Biochemist: The target is a YkgJ family cysteine cluster protein from Cyanobacterium, possibly a single domain of it: MNQWRCIENCGACCNLDPSDRPDLEQYLTQEELTLYLSMVGEDGWCINYNHEQRRCNIYDDRPRFCRVKPDIFEQMYDIPLEEFEEFAIDCCHQQIEAVYGEESEEMERYISQVG

The starting design is an 84-residue minibinder: RREYRERRVHRLAIFTAKGLQRRLERAKNNAASGDADAIAEYINVKGFVRIELGRQVARAEKVLKENPEKLEEVKEVAEIVAAI

Folding the sequences together gives this model.
């Protein structure tokens, strides 16, 4: 079953390094862009990411651009509900590859558990 | 497994391009009202879509040069660009 979900000990979405995201302003409001940039740590990781626990310290209070939800993805990326699961999974693949690598343990776990 | 990765990368590019196409059409429709902010947004989105699709075309051309057997993949990207 190819439904999007997060996997344990991943953390890829908390790597906010803007060097590969030159068009953030096209997807974020000005307020959200300001917030996003304020969250980027010196190493590109979100300042709210706990590297030891591999978990966001503000998980329940994450801003819109950190949430993977059908209505949010339709609003932000114009992806209809019927494309959401595949799009979200493909986005996770891309991010895991960028952060940890194509052959990483994290990628192998994601493919095994999600698809 | 490398074939699996290539399929997902290609699919993500197609989803993204379709999303941009939908965004462009919405911005165009909103600008029909004549509202100055809506017109400015349409111009901005049109420029962004052209830049992003240009990047996708360049990637497809590189893939074809290195992997001529992937001609069908390149044609699919070209069809989306042409629809814009």
């Amino acid at each position: 079953m190819n439904q999007w979900r997060c996997i344990e000990n991943c953390g890829a979405c908390c790597n906010l390094d803007p060097s590969d995201r030159p068009d953030l302003e096209q997807y974020l409001t000005q307020e959200e862009l300001t917030l996003y940039l304020s969250m980027v740590g010196e190493d590109g990781w979100c300042i709210n990411y706990n590297h030891e626990q591999r978990r966001c310290n503000i998980y329940d209070d994450r801003p819109r651009f950190c949430r993977v939800k059908p209505d949010i993805f339709e609003q932000m990326y114009d992806i209809p509900l019927e494309e959401f699961e595949e799009f979200a999974i493909d986005c996770c693949h891309q991010q895991i590859e960028a952060v940890y690598g194509e052959e990483s343990e994290e990628m192998e776990r994601y493919i095994s558990q999600v698809g | 497994r490398r074939e699996y990765r290539e399929r997902r990368v290609h699919r993500l590019a197609i989803f993204t391009a379709k999303g941009l196409q939908r965004r462009l059409e919405r911005a165009k429709n909103n600008a029909a009202s004549g509202d100055a902010d809506a017109i400015a947004e349409y111009i901005n989105v049109k420029g962004f879509v052209r830049i992003e699709l240009g990047r996708q075309v360049a990637r497809a051309e590189k893939v074809l040069k290195e992997n001529p057997e992937k001609l069908e993949e390149v044609k699919e990207v070209a069809e989306i660009v042409a629809a814009i």

What does the site look like?

Structural biologist: Every structure and outcome here is computed, not measured. The site is acidic and spans helices and loops. The binder's first helix runs along target E83, E86, F87, D90, H93 and E97, reaching loop residue D78. Its second helix faces target D23, Q26 and Y27.

Biochemist: Is R8V with R22K expected to increase the binder's affinity for the target?

Structural biologist: No, a large decrease is expected. On the first helix, R8 rests against target D90 and hydrogen-bonds to H93, while binder R22 forms a salt bridge with target E83 and a hydrogen bond to the D78 backbone. Valine has no polar tip, and lysine offers fewer hydrogen-bonding options. The variant cannot be placed reliably, and either replacement could be responsible.

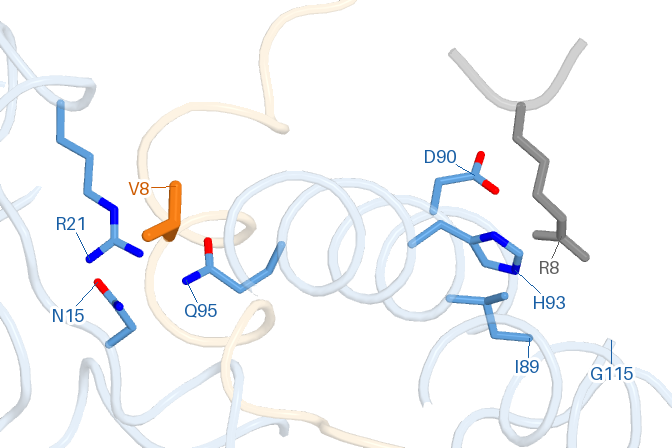
R8V is overlaid on the earlier pose near target D90 and H93, with the old side chain gray, the new one orange and target residues blue. The close-ups each come from a single predicted structure, whose polar contacts are dashed; the description keeps to bonds found in a majority of the models.

Biochemist: Consider R55Q. Does it raise, lower or preserve binding?

Structural biologist: It lowers predicted binding. R55, on the second helix, forms a salt bridge with target D23. The shorter, neutral glutamine only grazes that aspartate, so the lost charge pairing is the likely cost.

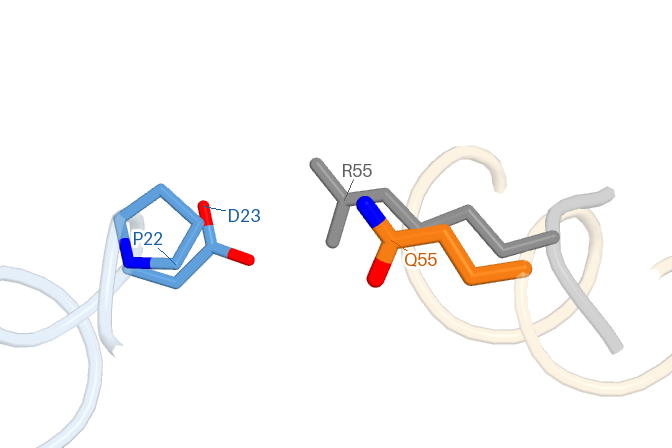
R55Q is shown beside target P22 and D23.

Biochemist: Does R8Y give better affinity than the starting design has?

Structural biologist: No, predicted affinity is about equal. Tyrosine keeps arginine's packing against target D90 and H93, adds Q94, and hydrogen-bonds to E97 instead of H93. A large side chain with a polar tip can apparently serve here without a charge. The starting design stays.

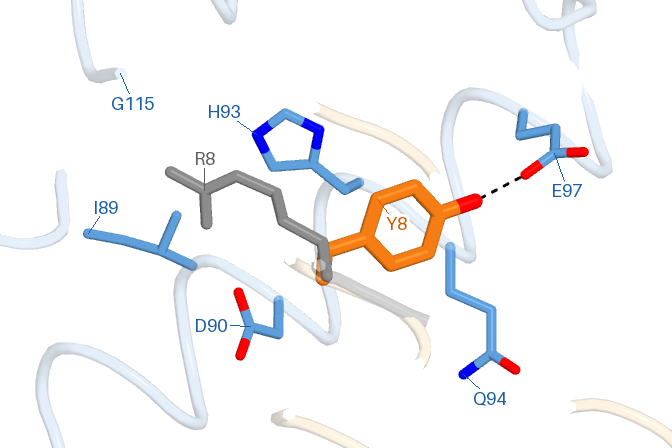
R8Y is shown among target D90, H93, Q94 and E97.

Biochemist: With R26N, would the binder hold the target more firmly?

Structural biologist: No, far less firmly, according to the prediction. R26, late in the first helix, makes a salt bridge with target D78. With asparagine, no dependable bound arrangement emerges, probably because it lacks the reach and charge to secure that loop.

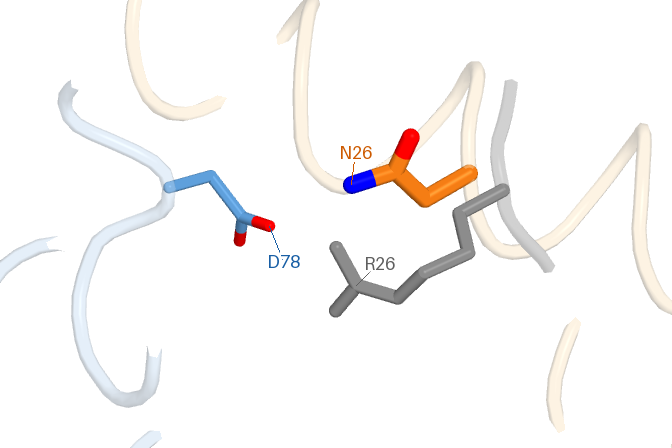
R26N is overlaid on the earlier pose beside target D78.

Biochemist: Assess whether F15L damages binding.

Structural biologist: It doesn't; predicted binding improves. Midway along the first helix, leucine lies against target E83, E86 and F87, just as phenylalanine does. Elsewhere, binder Y4 gains a hydrogen bond to the target's G115 backbone, and binder R11 settles against target E86. The smaller side chain may let the helix seat differently, though its own contacts don't explain the gain. F15L is carried forward.

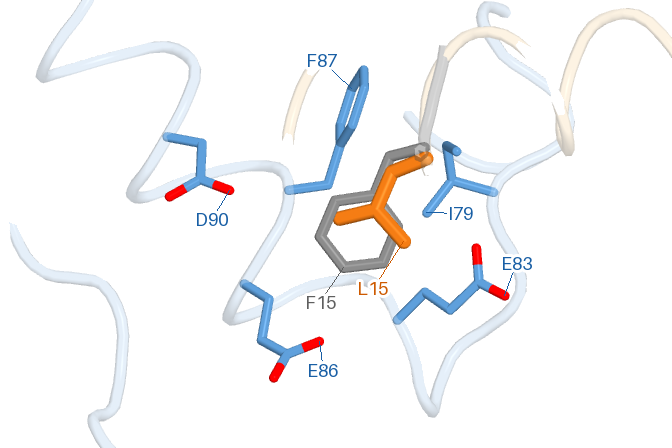
F15L is shown against target E83, E86 and F87.

Biochemist: On that background, is R26I expected to increase affinity?

Structural biologist: No, a large decrease is expected. Isoleucine cannot reproduce arginine's salt bridge to target D78, and the binder's placement becomes uncertain. A polar and a hydrophobic replacement both fare badly, which suggests that this position needs a long, positive side chain.

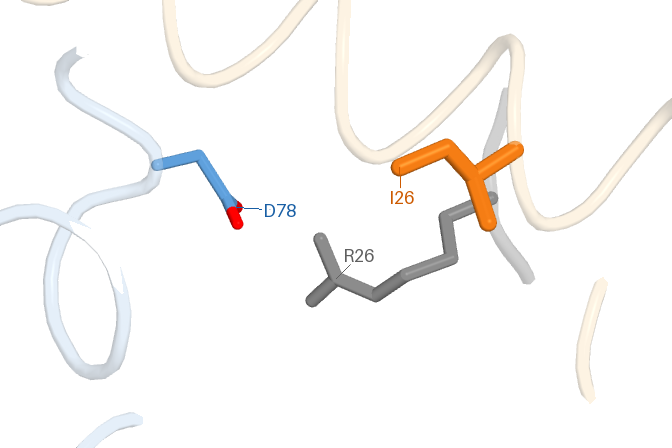
R26I is shown with target D78.

Biochemist: Consider R1N with R5K. Do they raise, lower or preserve binding?

Structural biologist: They preserve it in the prediction. At the binder's tip, R1 only brushes target E102 and E103, and asparagine finds no lasting partner. On the first helix, R5 pairs with target E97, whereas lysine pairs with target E102, so one salt bridge seems to substitute for another. Neither replacement is kept.

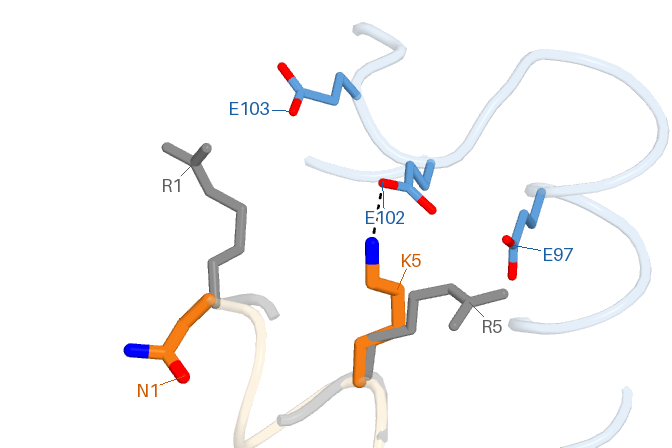
R1N and R5K are shown near target E97, E102 and E103.

Biochemist: Does R22G with I51R give better affinity than the best design so far has?

Structural biologist: Yes, better predicted affinity. Glycine gives up R22's contacts with target D78, P80 and E83. On the second helix, however, I51 has no steady partner, and arginine there forms a salt bridge with target D23. Binder E52 no longer sits close to that like-charged aspartate, and binder R59 gains a hydrogen bond to target Q94. These gains plausibly outweigh the loss, though the pair alone cannot apportion credit. Both replacements go forward.

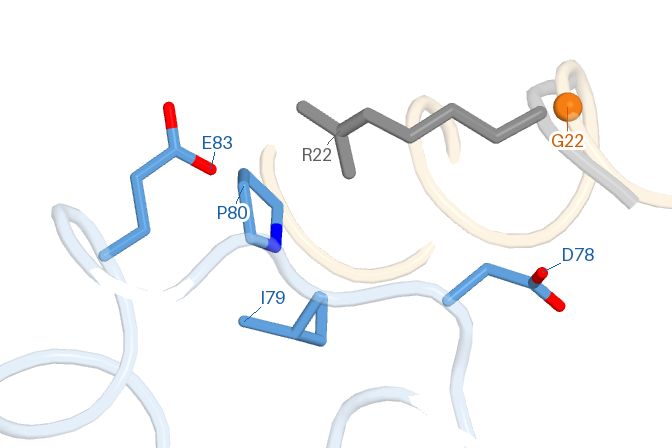
R22G is shown beside target D78, P80 and E83.

Biochemist: With K18R and G22R, would the binder hold on more firmly?

Structural biologist: Yes, a firmer hold is predicted. Neither K18 nor G22 engages the target steadily. The new R18 forms a salt bridge with target E83. Restored R22 pairs with the same glutamate, lies against target D78 and P80, and hydrogen-bonds to the D78 backbone. Either arginine could supply the gain, and both join the best design so far.

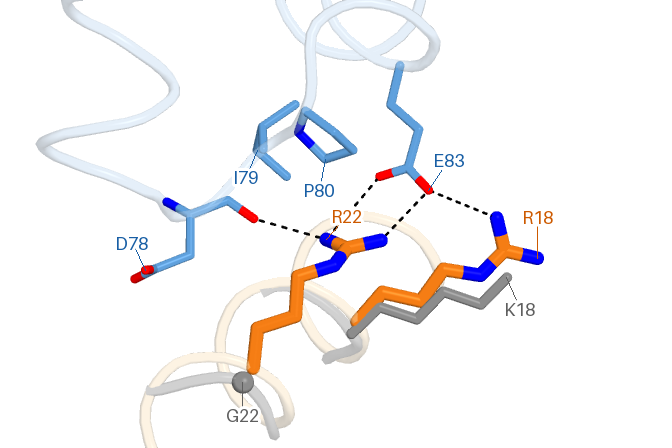
K18R and G22R are shown with target D78, P80 and E83.

Biochemist: Assess whether R11V with R18A damages binding.

Structural biologist: It does; predicted binding suffers greatly. Binder R11 bridges target E86 and D90, and binder R18 pairs with target E83. Two short, nonpolar side chains cannot make those salt bridges, and the variant has no convincing placement. The pair doesn't tell us which loss matters more.

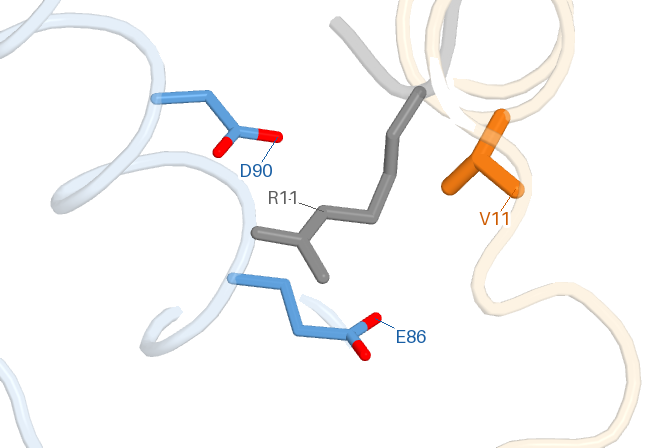
R11V is overlaid on the earlier pose near target E86 and D90.

Biochemist: Is Y4F with R51Q expected to increase affinity?

Structural biologist: No, a large decrease is expected. Early in the first helix, Y4 nestles against target H93, I111 and G115 and hydrogen-bonds to the G115 backbone. Phenylalanine, lacking the hydroxyl, keeps no stable contact. Glutamine at binder position 51 loses the salt bridge to target D23, and binder R59's hydrogen bond to target Q94 also goes. Both helices lose attachments, so both replacements may contribute.

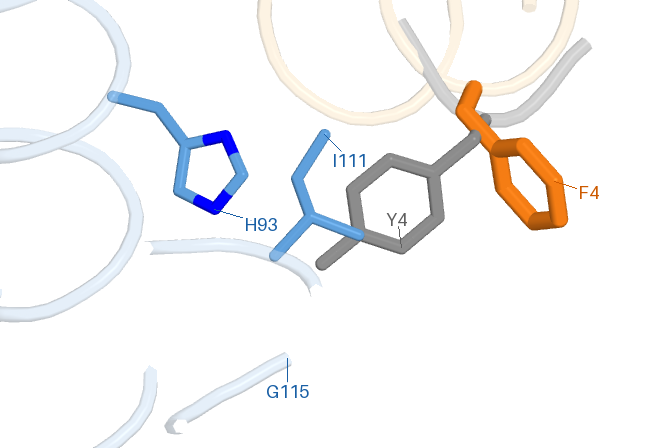
Y4F is shown near target H93, I111 and G115.

Biochemist: Consider L15Q. Does it raise, lower or preserve binding?

Structural biologist: It preserves modelled binding. Leucine touches target E83, E86 and F87; glutamine stays against F87 and hydrogen-bonds to E86. This partly polar patch seems to accept a hydrogen bond in exchange for some packing. Leucine stays.

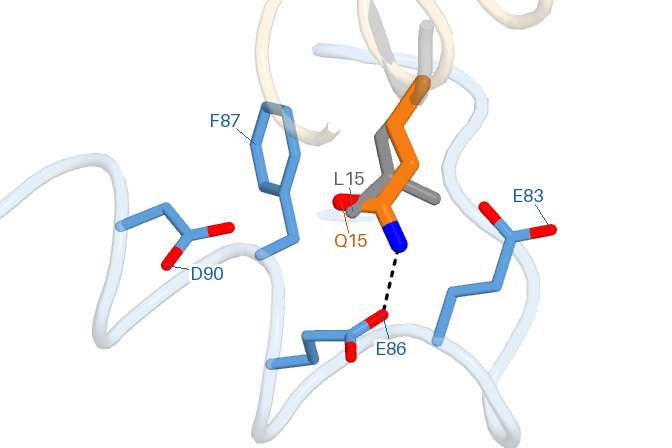
L15Q is shown with target E83, E86 and F87.

Biochemist: Does R23E give better affinity than the best design so far has?

Structural biologist: No, far poorer predicted affinity. From the first helix, R23 hydrogen-bonds to both the backbone and side chain of target Q26. Glutamate cannot donate those bonds and brings negative charge toward an acidic surface. Either effect could explain why no reliable complex emerges.

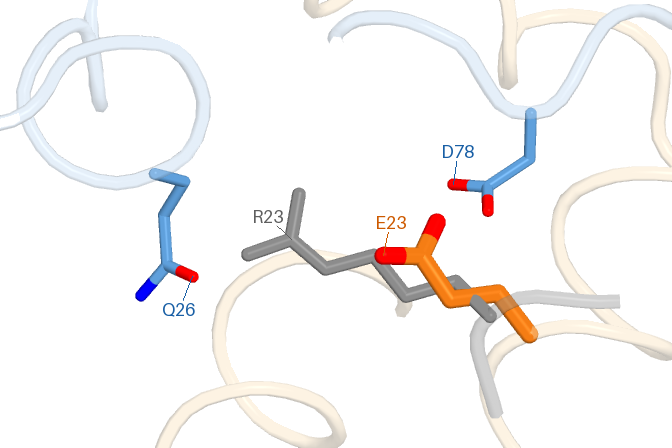
R23E is overlaid on the earlier pose near target Q26 and D78.

Biochemist: With R51I, would the binder hold the target more firmly?

Structural biologist: No, a much weaker hold is predicted. Returning to isoleucine removes the salt bridge to target D23 and again leaves binder E52 near that aspartate. Binder R8 also loses its salt bridge to target E97, and binder R59 its hydrogen bond to target Q94. This variant isolates position 51, where arginine probably both binds the aspartate and offsets a repulsion.

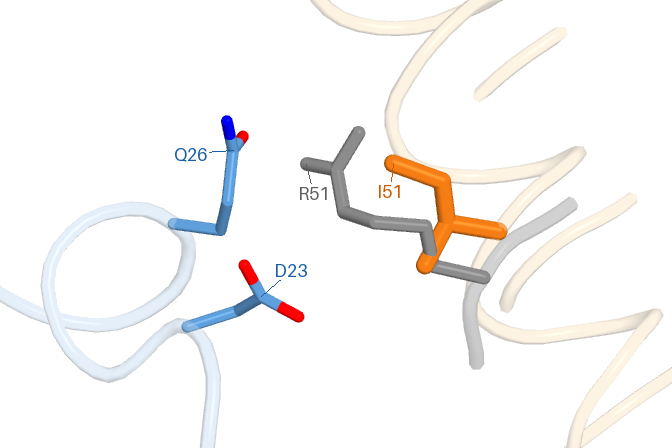
R51I is shown beside target D23 and Q26.

Biochemist: Assess whether F48E with R59A damages binding.

Structural biologist: It does; computed binding suffers badly. On the second helix, F48 covers target D23, Q26 and Y27, whereas glutamate touches only Q26. Alanine drops R59's contacts with target Q94, and binder N44 loses its hydrogen bond to target Q26. Trading an aromatic ring for an acid near an aspartate looks costly, but the two replacements aren't separated here.

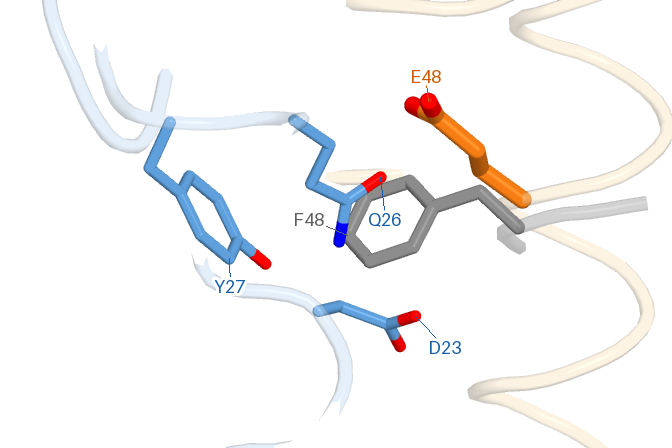
F48E is shown against target D23, Q26 and Y27.

Biochemist: Is L15F expected to increase affinity?

Structural biologist: No, essentially no change is expected. Both side chains lie against target E83, E86 and F87. Leucine's earlier advantage doesn't show in this background, and the contacts don't say why. The best design so far keeps leucine.

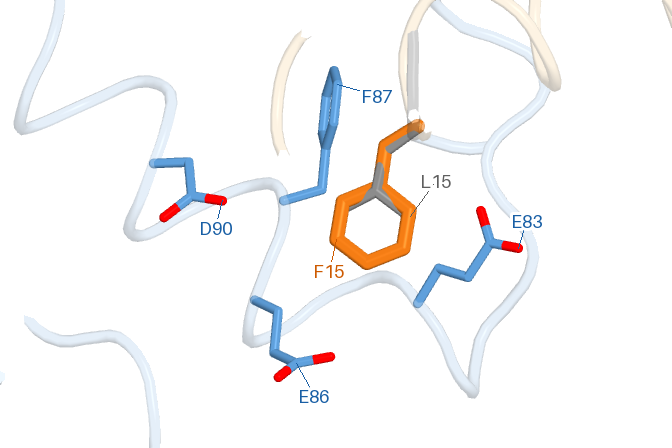
L15F is shown beside target E83, E86 and F87.

Biochemist: Consider R59L. Does it raise, lower or preserve binding?

Structural biologist: It preserves predicted binding. R59 rests on target Q94 and hydrogen-bonds to it, while leucine scarcely reaches it. That contact therefore seems dispensable, which points toward F48E as the main cost when paired with R59A, although leucine is not alanine. R59 is retained.

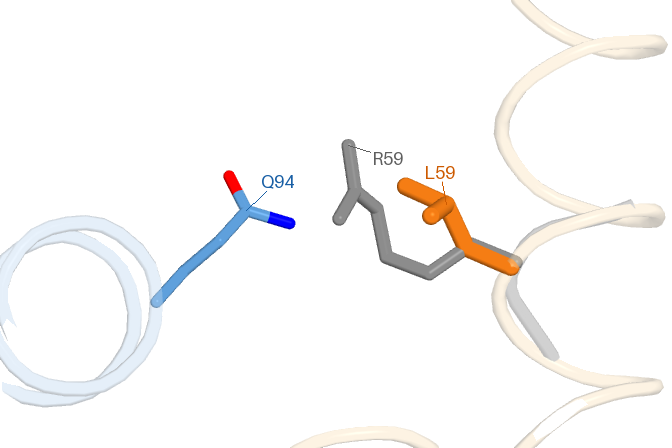
R59L is shown with target Q94.

Biochemist: Does R8N with R23W give better affinity than the best design so far has?

Structural biologist: No, much poorer affinity is predicted. Binder R8 now contacts target D90 and H93 and forms salt bridges with E97 and E102; the short asparagine merely skims D90. Tryptophan leans on target Q26 and Y27 but lacks R23's hydrogen bonds, and binder E52 again approaches target D23. Lost polar contacts at either position could account for the drop.

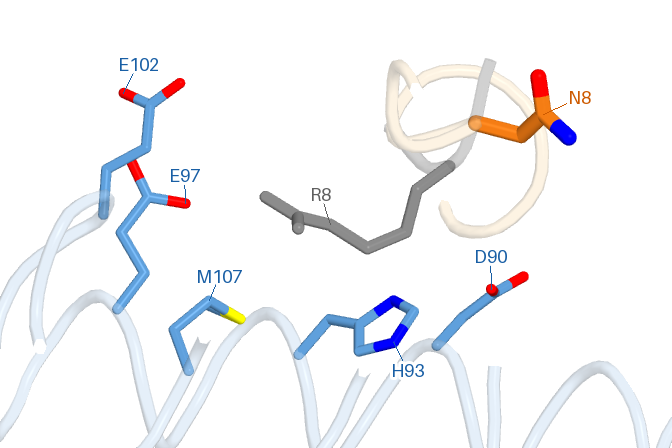
R8N is shown among target D90, H93, E97 and E102.

Biochemist: With T16I and R18L, would the binder hold on more firmly?

Structural biologist: No, about as firmly as before, by prediction. At position 16 of the first helix, threonine and isoleucine both just graze target F87. Leucine at 18 gives up the salt bridge to target E83, perhaps cheaply because binder R22 also pairs with it. That hints that G22R drives the earlier gain beside K18R, and R11V the loss beside R18A, though neither is isolated. These replacements are not kept.

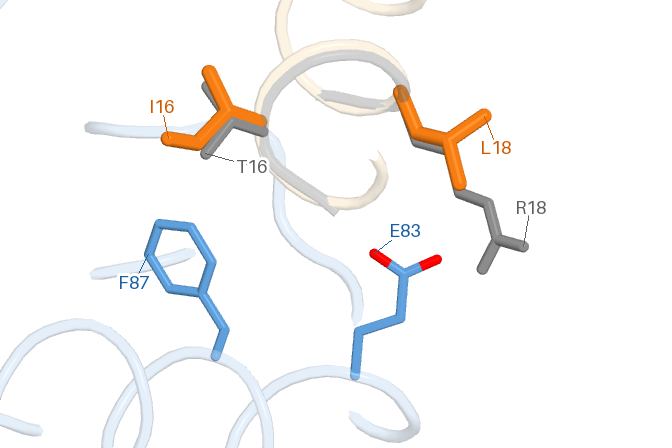
T16I and R18L are shown near target E83 and F87.

Biochemist: Which design is best overall?

Structural biologist: The one carrying F15L, K18R and I51R, which is predicted to bind far better than the start: RREYRERRVHRLAILTARGLQRRLERAKNNAASGDADAIAEYINVKGFVRRELGRQVARAEKVLKENPEKLEEVKEVAEIVAAI

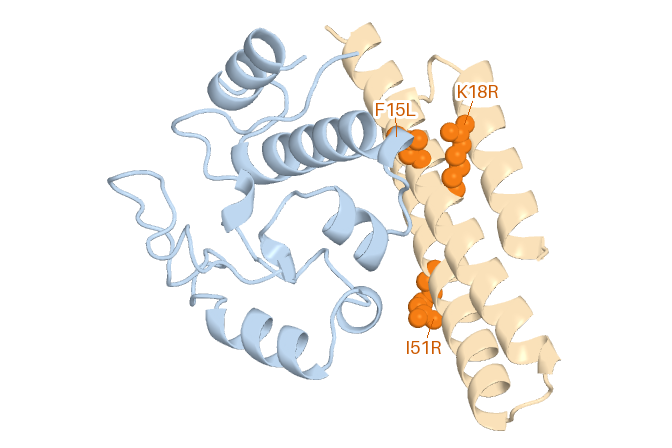
The whole final complex is shown with the target pale blue, the binder pale orange and the side chains changed by F15L, K18R and I51R as orange spheres.

Biochemist: What does this target want from a binder?

Structural biologist: The predictions favor long, positive side chains facing its acidic loops: binder R26 for target D78, and binder R51 and R55 for target D23. They also favor a hydrogen-bond donor such as binder R23 at target Q26. Paired replacements suggest, less certainly, keeping arginine at binder positions 11 and 22, tyrosine at 4 and an aromatic ring at 48.

Binder position 8 seems to need reach and a polar tip, with tyrosine matching arginine in the starting design. Position 15 accepts leucine, phenylalanine or glutamine in the best design, and positions 1, 5, 16, 18 and 59 each tolerate some change. The predictions argue against short or neutral side chains at the key salt bridges, and against acidic binder residues near target D23 and Q26, especially without a positive neighbor to balance them.